# Side-chain changes in a minibinder against a RING-type domain-containing protein

The target is a RING-type domain-containing protein from Panagrolaimidae.

Target sequence: MPDCQLVTCGICYDEMEAKKGVATVECGHIFDKECMEQYVEHARQQIQMRYHDTDDEDRPQLEMRVPCPICRTPLEDDQFESPEKH

Starting binder sequence: PREARELLDRLLEEAGEDNPQIAAVVLNLRRIVDEYDSAEEIIAALEAKRARMPPEPAAVVQRVIDVLP

Folding the sequences together gives this model.
Amino acid sequence: MPDCQLVTCGICYDEMEAKKGVATVECGHIFDKECMEQYVEHARQQIQMRYHDTDDEDRPQLEMRVPCPICRTPLEDDQFESPEKH
Amino acid sequence: PREARELLDRLLEEAGEDNPQIAAVVLNLRRIVDEYDSAEEIIAALEAKRARMPPEPAAVVQRVIDVLP
């Protein structure tokens, strides 16, 4: 039988099969894919509003990466991996 | 459930960029409130989640429970 690894989402704290989750490469925190996608969409909208409201001379100083919900580590767009590890 | 949705929308605005953990939690809770038709079903789902959460997100869940009938 295939090994069914369970992980816990750092947003909703539900247990889930590892294949339904993602782990952040930068900080190693684990989330349900749906919870993380919803949060990232919201966070990107907030970041864009802040960018729009910021004067051009100050914009290069803005952090445009989405923060991890647990530790606030800036997350790159493609730096997620499967939490499925042994 | 309308009061719960209004509370969650306010909490999301208040969390802003300063508290991403709470913003993420609130977004998840709003999905739960929208999923069920009755306060009883919503309360049961929220109580199950609160039991598994650390104190700060658990307090947010409790506030939502408290506004339901």

Every structure and effect described here is computed rather than measured.

## Step 1: asparagine 19 to arginine, alanine 23 to threonine, alanine 48 to arginine, lysine 49 to arginine

With these changes in place, the binder is predicted to outperform the starting design and becomes the template, the best design so far, on which further changes are made. In helix 3, Arg49 keeps the lysine's salt bridge to target Asp14, and Arg48 adds another. Thr23 in helix 2 gains packing against target Tyr39, while loop residue 19 still only grazes target Arg72. The binder's Gly16 backbone also gains a hydrogen bond to target Gln46. Charge pairing and packing may both contribute.

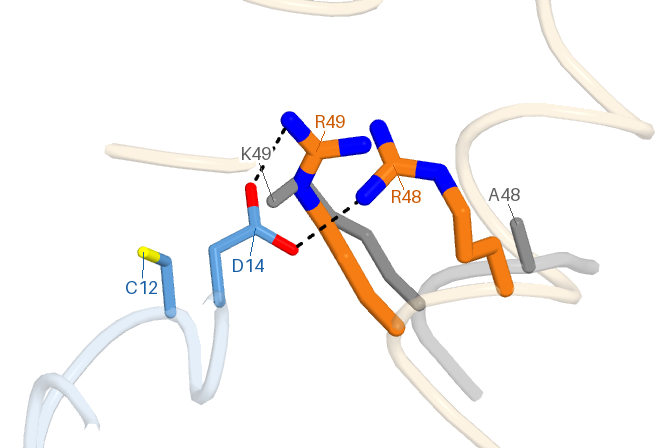
Lysine 49 to arginine and alanine 48 to arginine beside target Cys12 and Asp14, with old side chains gray, new ones orange and target residues blue. These views use one predicted model apiece and draw its polar contacts as dashes; the text goes by what most predictions agree on, which may be fewer bonds.

## Step 2: glutamate 17 to phenylalanine, aspartate 18 to tyrosine, glutamine 21 to valine, methionine 53 to leucine

This variant's predicted affinity is far lower than the template's. In the loop after helix 1, Phe17 lies against target Ile47 and Arg50 but cannot reproduce the glutamate's salt bridge to the latter. Val21 in helix 2 loses the backbone hydrogen bond to target Pro69, and the binder's Gly16 bond also disappears. Loop residues 18 and 53 keep their contacts, so the lost polar links are the likelier cause.

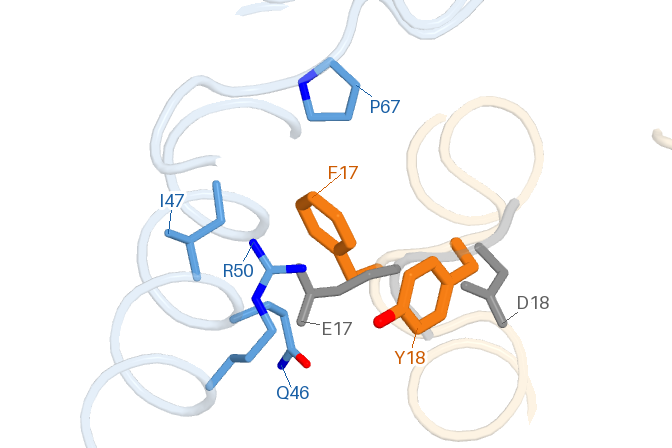
Glutamate 17 to phenylalanine and aspartate 18 to tyrosine, with target Gln46, Ile47 and Arg50.

## Step 3: valine 33 to leucine, glutamate 35 to arginine

When this pair enters the template, modelled binding improves, and both changes are kept. Neither helix 2 position touches the target consistently, before or after. Leucine's greater helix propensity or the charge reversal might help, but the contacts offer no explanation.

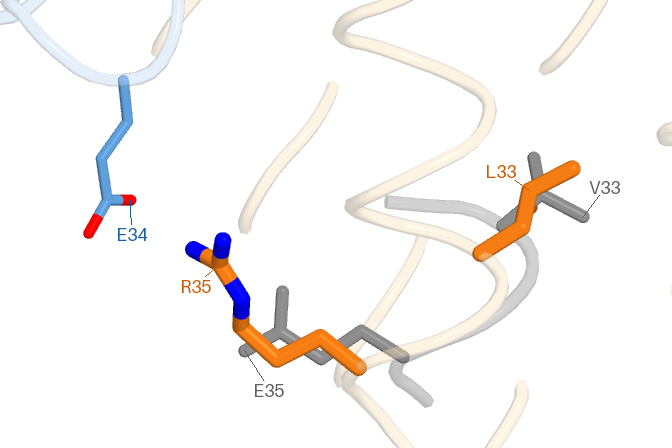
Glutamate 35 to arginine and valine 33 to leucine, with target Glu34.

## Step 4: alanine 24 to leucine, methionine 53 to isoleucine

With both changes present, the binder is predicted to fall far short of the template. Ala24 in helix 2 ordinarily nestles among target Ile11, Tyr39 and Pro69, and the loop residue Met53 rests on target Cys12 and Tyr13. The variant cannot be placed reliably on the target. Leucine may overfill the alanine's space, although its effect is not isolated.

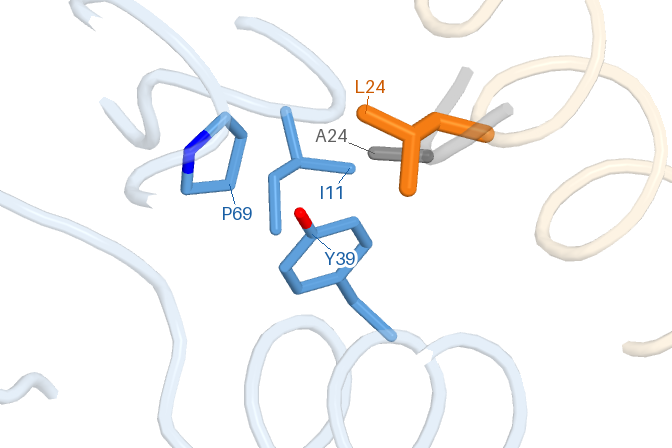
Alanine 24 to leucine among target Ile11, Tyr39 and Pro69.

## Step 5: leucine 12 to threonine, glutamine 21 to isoleucine, arginine 49 to isoleucine, arginine 52 to glutamine

The variant's computed affinity is far below the template's. Helix 3 gives up the salt bridges from Arg49 to target Asp14 and from Arg52 to target Glu15, along with hydrogen bonds to target Thr8 and Tyr13. In helix 1, Thr12 scarcely reaches target His42, against which leucine packs. Ile21 preserves the backbone bond to target Pro69. Removing positive charge opposite an acidic strand plausibly explains much of the loss.

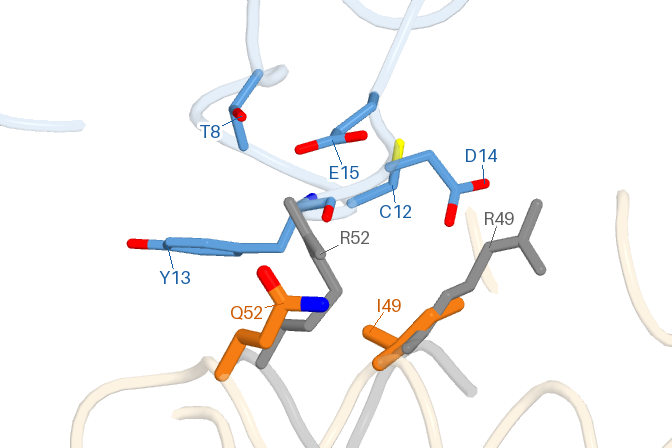
Arginine 52 to glutamine and arginine 49 to isoleucine, with target Thr8, Tyr13, Asp14 and Glu15.

## Step 6: arginine 31 to glutamine, proline 54 to threonine

When these changes are introduced, predicted binding declines. In helix 2, Gln31 offers target Glu34 a hydrogen bond in place of a salt bridge and no longer packs against target Gln38. In the loop after helix 3, Thr54 only brushes target Tyr13, on which the proline rests. Either loss could be responsible.

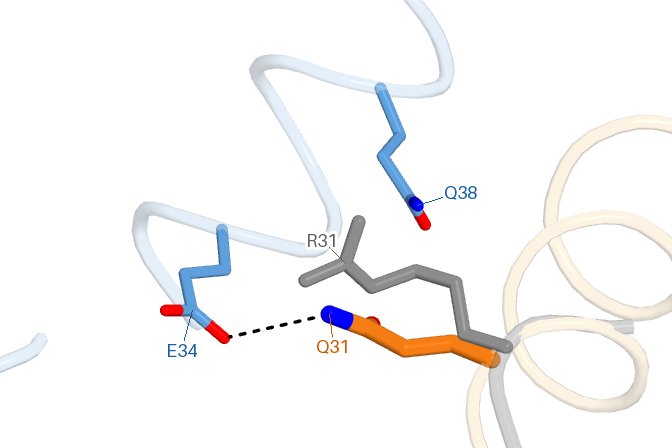
Arginine 31 to glutamine beside target Glu34 and Gln38.

## Step 7: isoleucine 32 to threonine

With threonine at position 32, the binder is expected to outperform the template, and the change is carried forward. Neither side chain at this helix 2 site has a lasting target contact. The neighbouring binder residue Arg31 gains packing against target Glu34, so the benefit may be indirect.

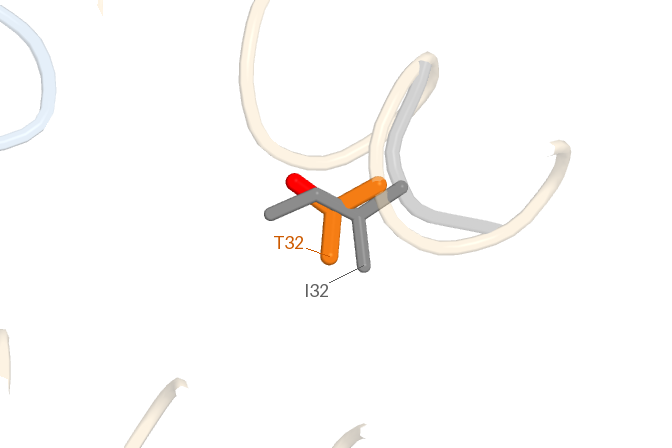
Isoleucine 32 to threonine, with no target residue near enough to draw.

## Step 8: aspartate 9 to arginine, arginine 30 to methionine, alanine 45 to isoleucine, glutamate 47 to arginine

This variant's modelled affinity exceeds the template's, and all four changes are retained. They lie across helices 1, 2 and 3, with no persistent target contact before or after. The binder becomes more positive, which might suit the target's acidic residues, but direct contacts do not account for the gain.

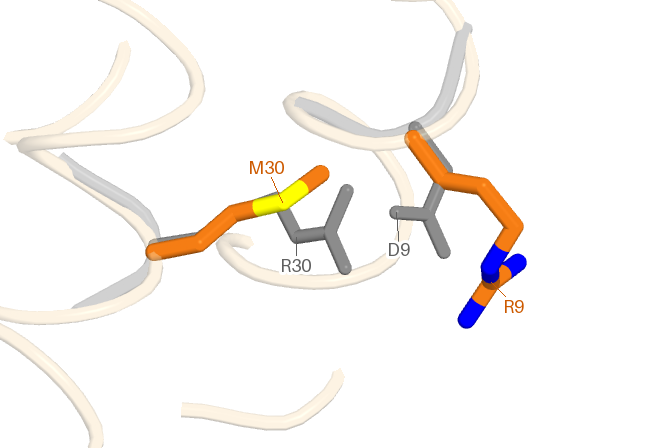
Aspartate 9 to arginine and arginine 30 to methionine, with no target residue close enough to show.

## Step 9: leucine 27 to glutamine, arginine 49 to histidine

Once the template takes these changes, computed binding declines sharply. Gln27 in helix 2 meets target Gln38 and His42 much as leucine does. His49 still lies against target Cys12 and Asp14, but the salt bridge becomes a hydrogen bond. Since the partners are unchanged, the cost probably lies in chemistry: a polar amide replaces a hydrophobic group, and a mostly neutral ring replaces a charge.

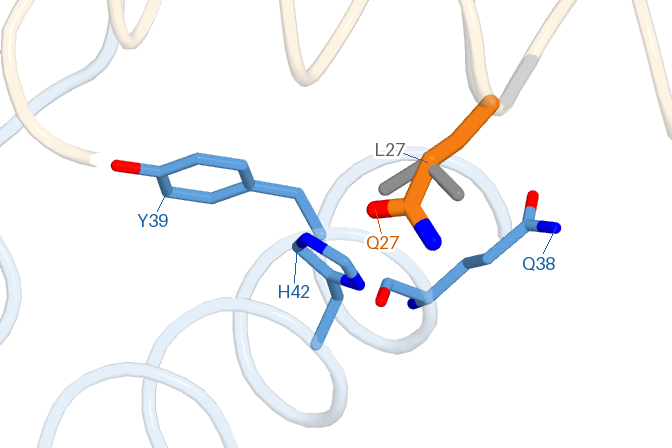
Leucine 27 to glutamine beside target Gln38, Tyr39 and His42.

## Step 10: glutamate 17 to histidine, methionine 53 to tyrosine

Carrying these loop changes, the binder is predicted to underperform the template by a wide margin. His17 keeps the packing against target Gln46 and Arg50 but forfeits the salt bridge. Tyr53 adds packing against target Ile11 and a hydrogen bond to its backbone, yet the binder loses its Gly16 hydrogen bond and Arg52 salt bridge. The new contacts apparently cannot repay these losses.

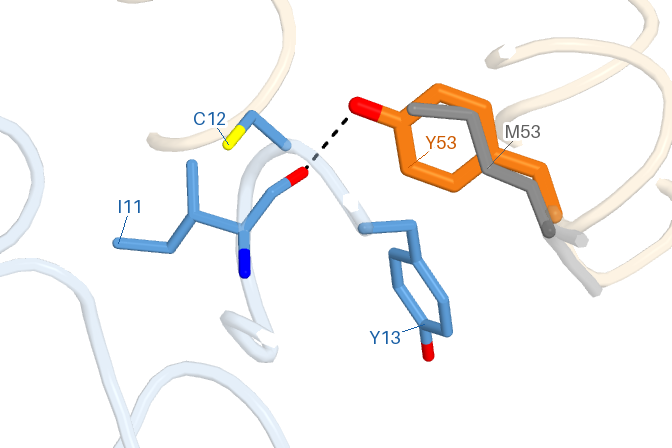
Methionine 53 to tyrosine beside target Ile11, Cys12 and Tyr13.

## Step 11: arginine 49 to tryptophan, arginine 52 to tyrosine

The expected affinity of this variant is much lower than the template's. Trp49 retains packing and forms a hydrogen bond to target Asp14, whereas Tyr52 leaves target Thr8 and Glu15 and merely skims Tyr13. Both salt bridges vanish, suggesting that aromatic bulk is no substitute for charge along this strand.

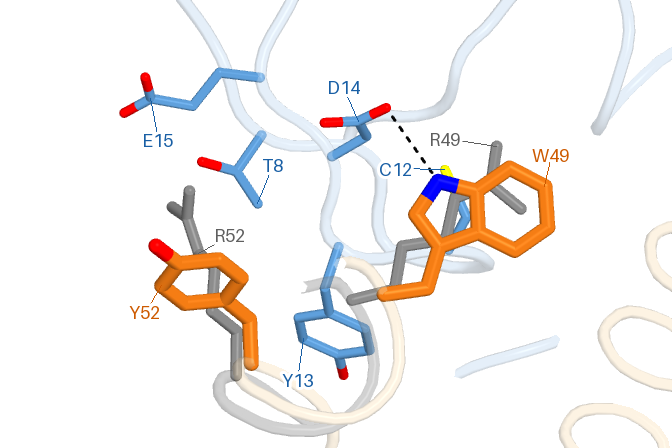
Arginine 49 to tryptophan and arginine 52 to tyrosine, with target Tyr13, Asp14 and Glu15.

## Step 12: glutamate 17 to tyrosine, asparagine 28 to leucine

When this pair is introduced, predicted binding holds about steady, and the template is unchanged. Tyr17 loses the salt bridge but lies against target Ile47, Arg50 and Pro67 and forms a hydrogen bond to the backbone of target Arg65. In helix 2, Leu28 turns glancing contacts with target Ile11 and Cys12 into packing. These gains may offset the missing charge pair and the binder's lost Gly16 bond.

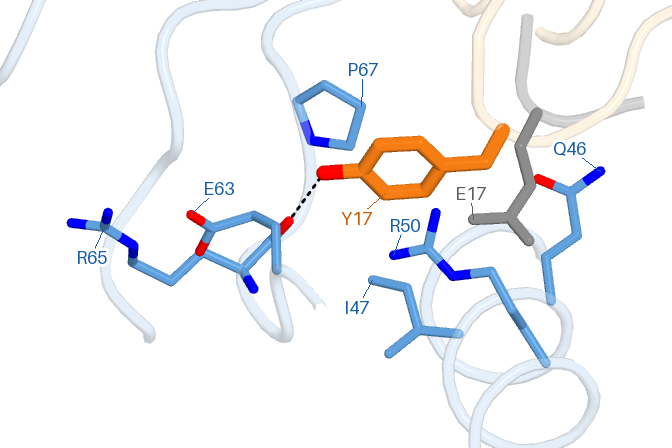
Glutamate 17 to tyrosine, with target Ile47, Arg50, Arg65 and Pro67.

## Step 13: arginine 31 to tyrosine

With tyrosine at position 31, the binder roughly matches the template in prediction, and the change is not adopted. Tyr31 exchanges the salt bridge to target Glu34 for a hydrogen bond and stays against target Gln38, although binder Leu27 loses its hold on that residue. Charge appears dispensable here.

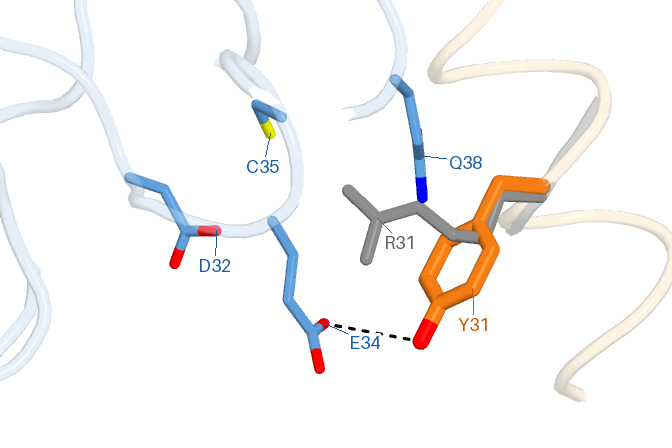
Arginine 31 to tyrosine near target Glu34 and Gln38.

## Step 14: arginine 31 to glutamine

The variant's computed affinity is about the same as that of the template, which keeps its arginine. Gln31 replaces the salt bridge with a hydrogen bond to target Glu34 and preserves packing against target Glu34 and Gln38. This points to proline 54 to threonine as the costly change in step 6, though the template has since altered.

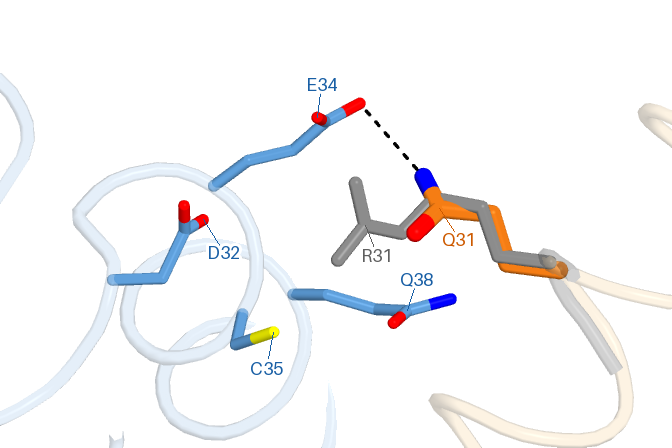
Arginine 31 to glutamine, with target Asp32, Glu34, Cys35 and Gln38.

## Step 15: arginine 35 to isoleucine

When isoleucine is placed at position 35, modelled binding stays about level, and the template stands. Arg35 by now forms a salt bridge to target Glu34, whereas Ile35 makes no lasting contact. That bridge seems to add little, so the gain in step 3 may come from removing the glutamate or adding binder Leu33.

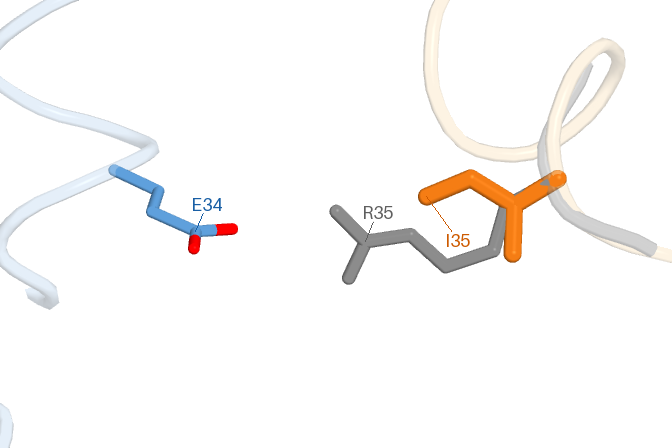
Arginine 35 to isoleucine, with target Glu34.

## Step 16: arginine 19 to histidine, alanine 24 to isoleucine, arginine 48 to lysine, methionine 53 to glutamine

With these changes in place, the binder is predicted to do far worse than the template. No dependable bound arrangement emerges, so new contacts cannot be assigned. As in step 4, the small Ala24 is enlarged while Met53 is replaced. Crowding against target Ile11, Tyr39 and Pro69 is again plausible, but cannot be separated from the other changes, including that at Arg48, a partner of target Asp14.

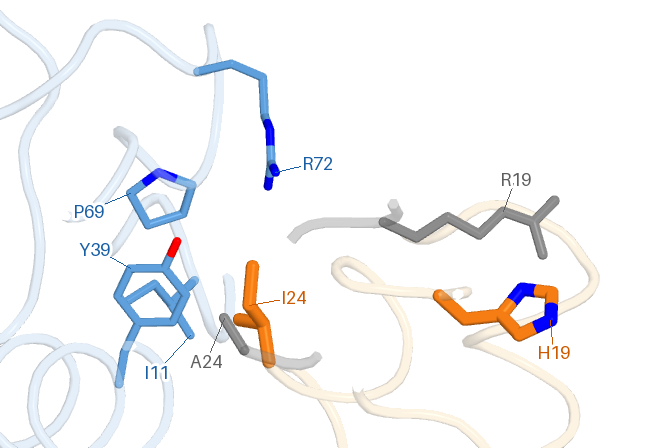
Alanine 24 to isoleucine and arginine 19 to histidine, with target Ile11, Tyr39, Pro69 and Arg72.

## Step 17: glutamate 17 to proline, proline 54 to arginine

This variant's predicted affinity is lower than the template's. Pro17 keeps its packing, and binder Asp18 takes over the salt bridge to target Arg50, but backbone bonds to target Gln46 and Pro69 disappear. Arg54 loses the proline's contact with target Tyr13, and Arg52 its bridge to target Glu15. Moving a rigid proline into one loop and out of another may disturb both.

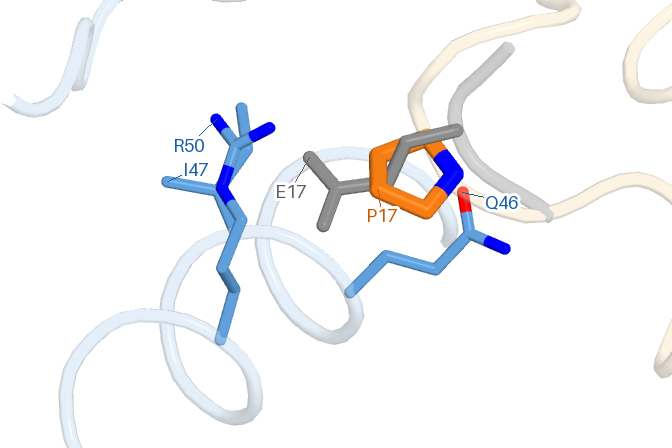
Glutamate 17 to proline beside target Gln46, Ile47 and Arg50.

## Step 18: glutamate 17 to glutamine, leucine 27 to tyrosine, arginine 31 to alanine, arginine 35 to lysine

When these changes enter the template, computed binding falls steeply. Gln17 substitutes hydrogen bonds for its salt bridge, Tyr27 keeps target His42 but loses Gln38, and neither Ala31 nor Lys35 pairs with target Glu34. Binder Leu12 and Pro20 also lose their packing against target His42 and Tyr39, respectively. The bulky tyrosine may push the helices off the target, though no single change can be blamed.

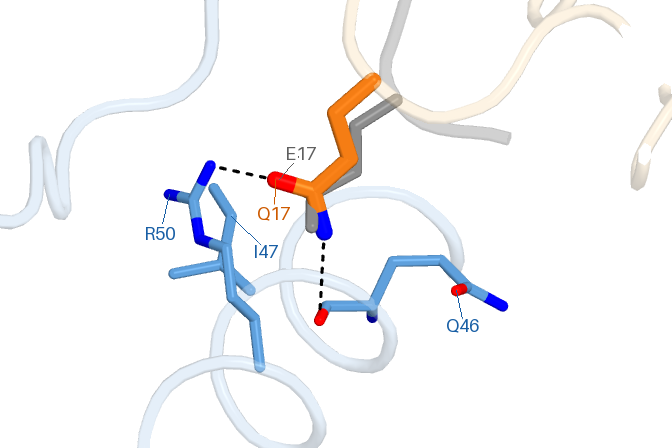
Glutamate 17 to glutamine beside target Gln46, Ile47 and Arg50.

## The resulting design and the target's preferences

The best design is the template from step 8. It combines the changes of steps 1, 3, 7 and 8 and is predicted to bind far better than the starting design, with a confidently modelled interface.

Final binder sequence: PREARELLRRLLEEAGEDRPQITAVVLNLMRTLDRYDSAEEIIAILRRRRARMPPEPAAVVQRVIDVLP

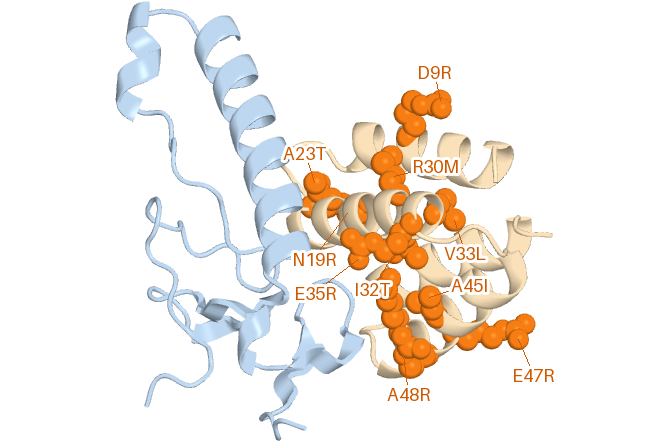
The final complex, with the target pale blue, the binder pale orange and side chains that differ from the start as orange spheres.

The predictions favor arginines at binder positions 48, 49 and 52, facing target Asp14 and Glu15. Every variant that removes Arg49 fares far worse, although each carries other changes. In helix 2, they favor a small Ala24 among target Ile11, Tyr39 and Pro69, with binder Pro20 and Thr23 also against that tyrosine. Hydrophobic Leu27 and Leu12 cover target His42.

In the binder's loops, the preferred residues are Met53 and Pro54 against target Tyr13, and Glu17 opposite target Arg50, with Tyr17 tolerated alongside Leu28. Binder residues 16, 18 and 21 supply backbone hydrogen bonds to target Gln46, Arg72 and Pro69. Position 31 accepts the hydrogen-bonding glutamine or tyrosine, position 35 needs no charge, and sites outside the interface can bring gains.

The changes to avoid, as inferred from variants with several at once, are enlarging position 24, making position 27 polar or aromatic, neutralizing positions 49 and 52, and replacing Met53 or Pro54.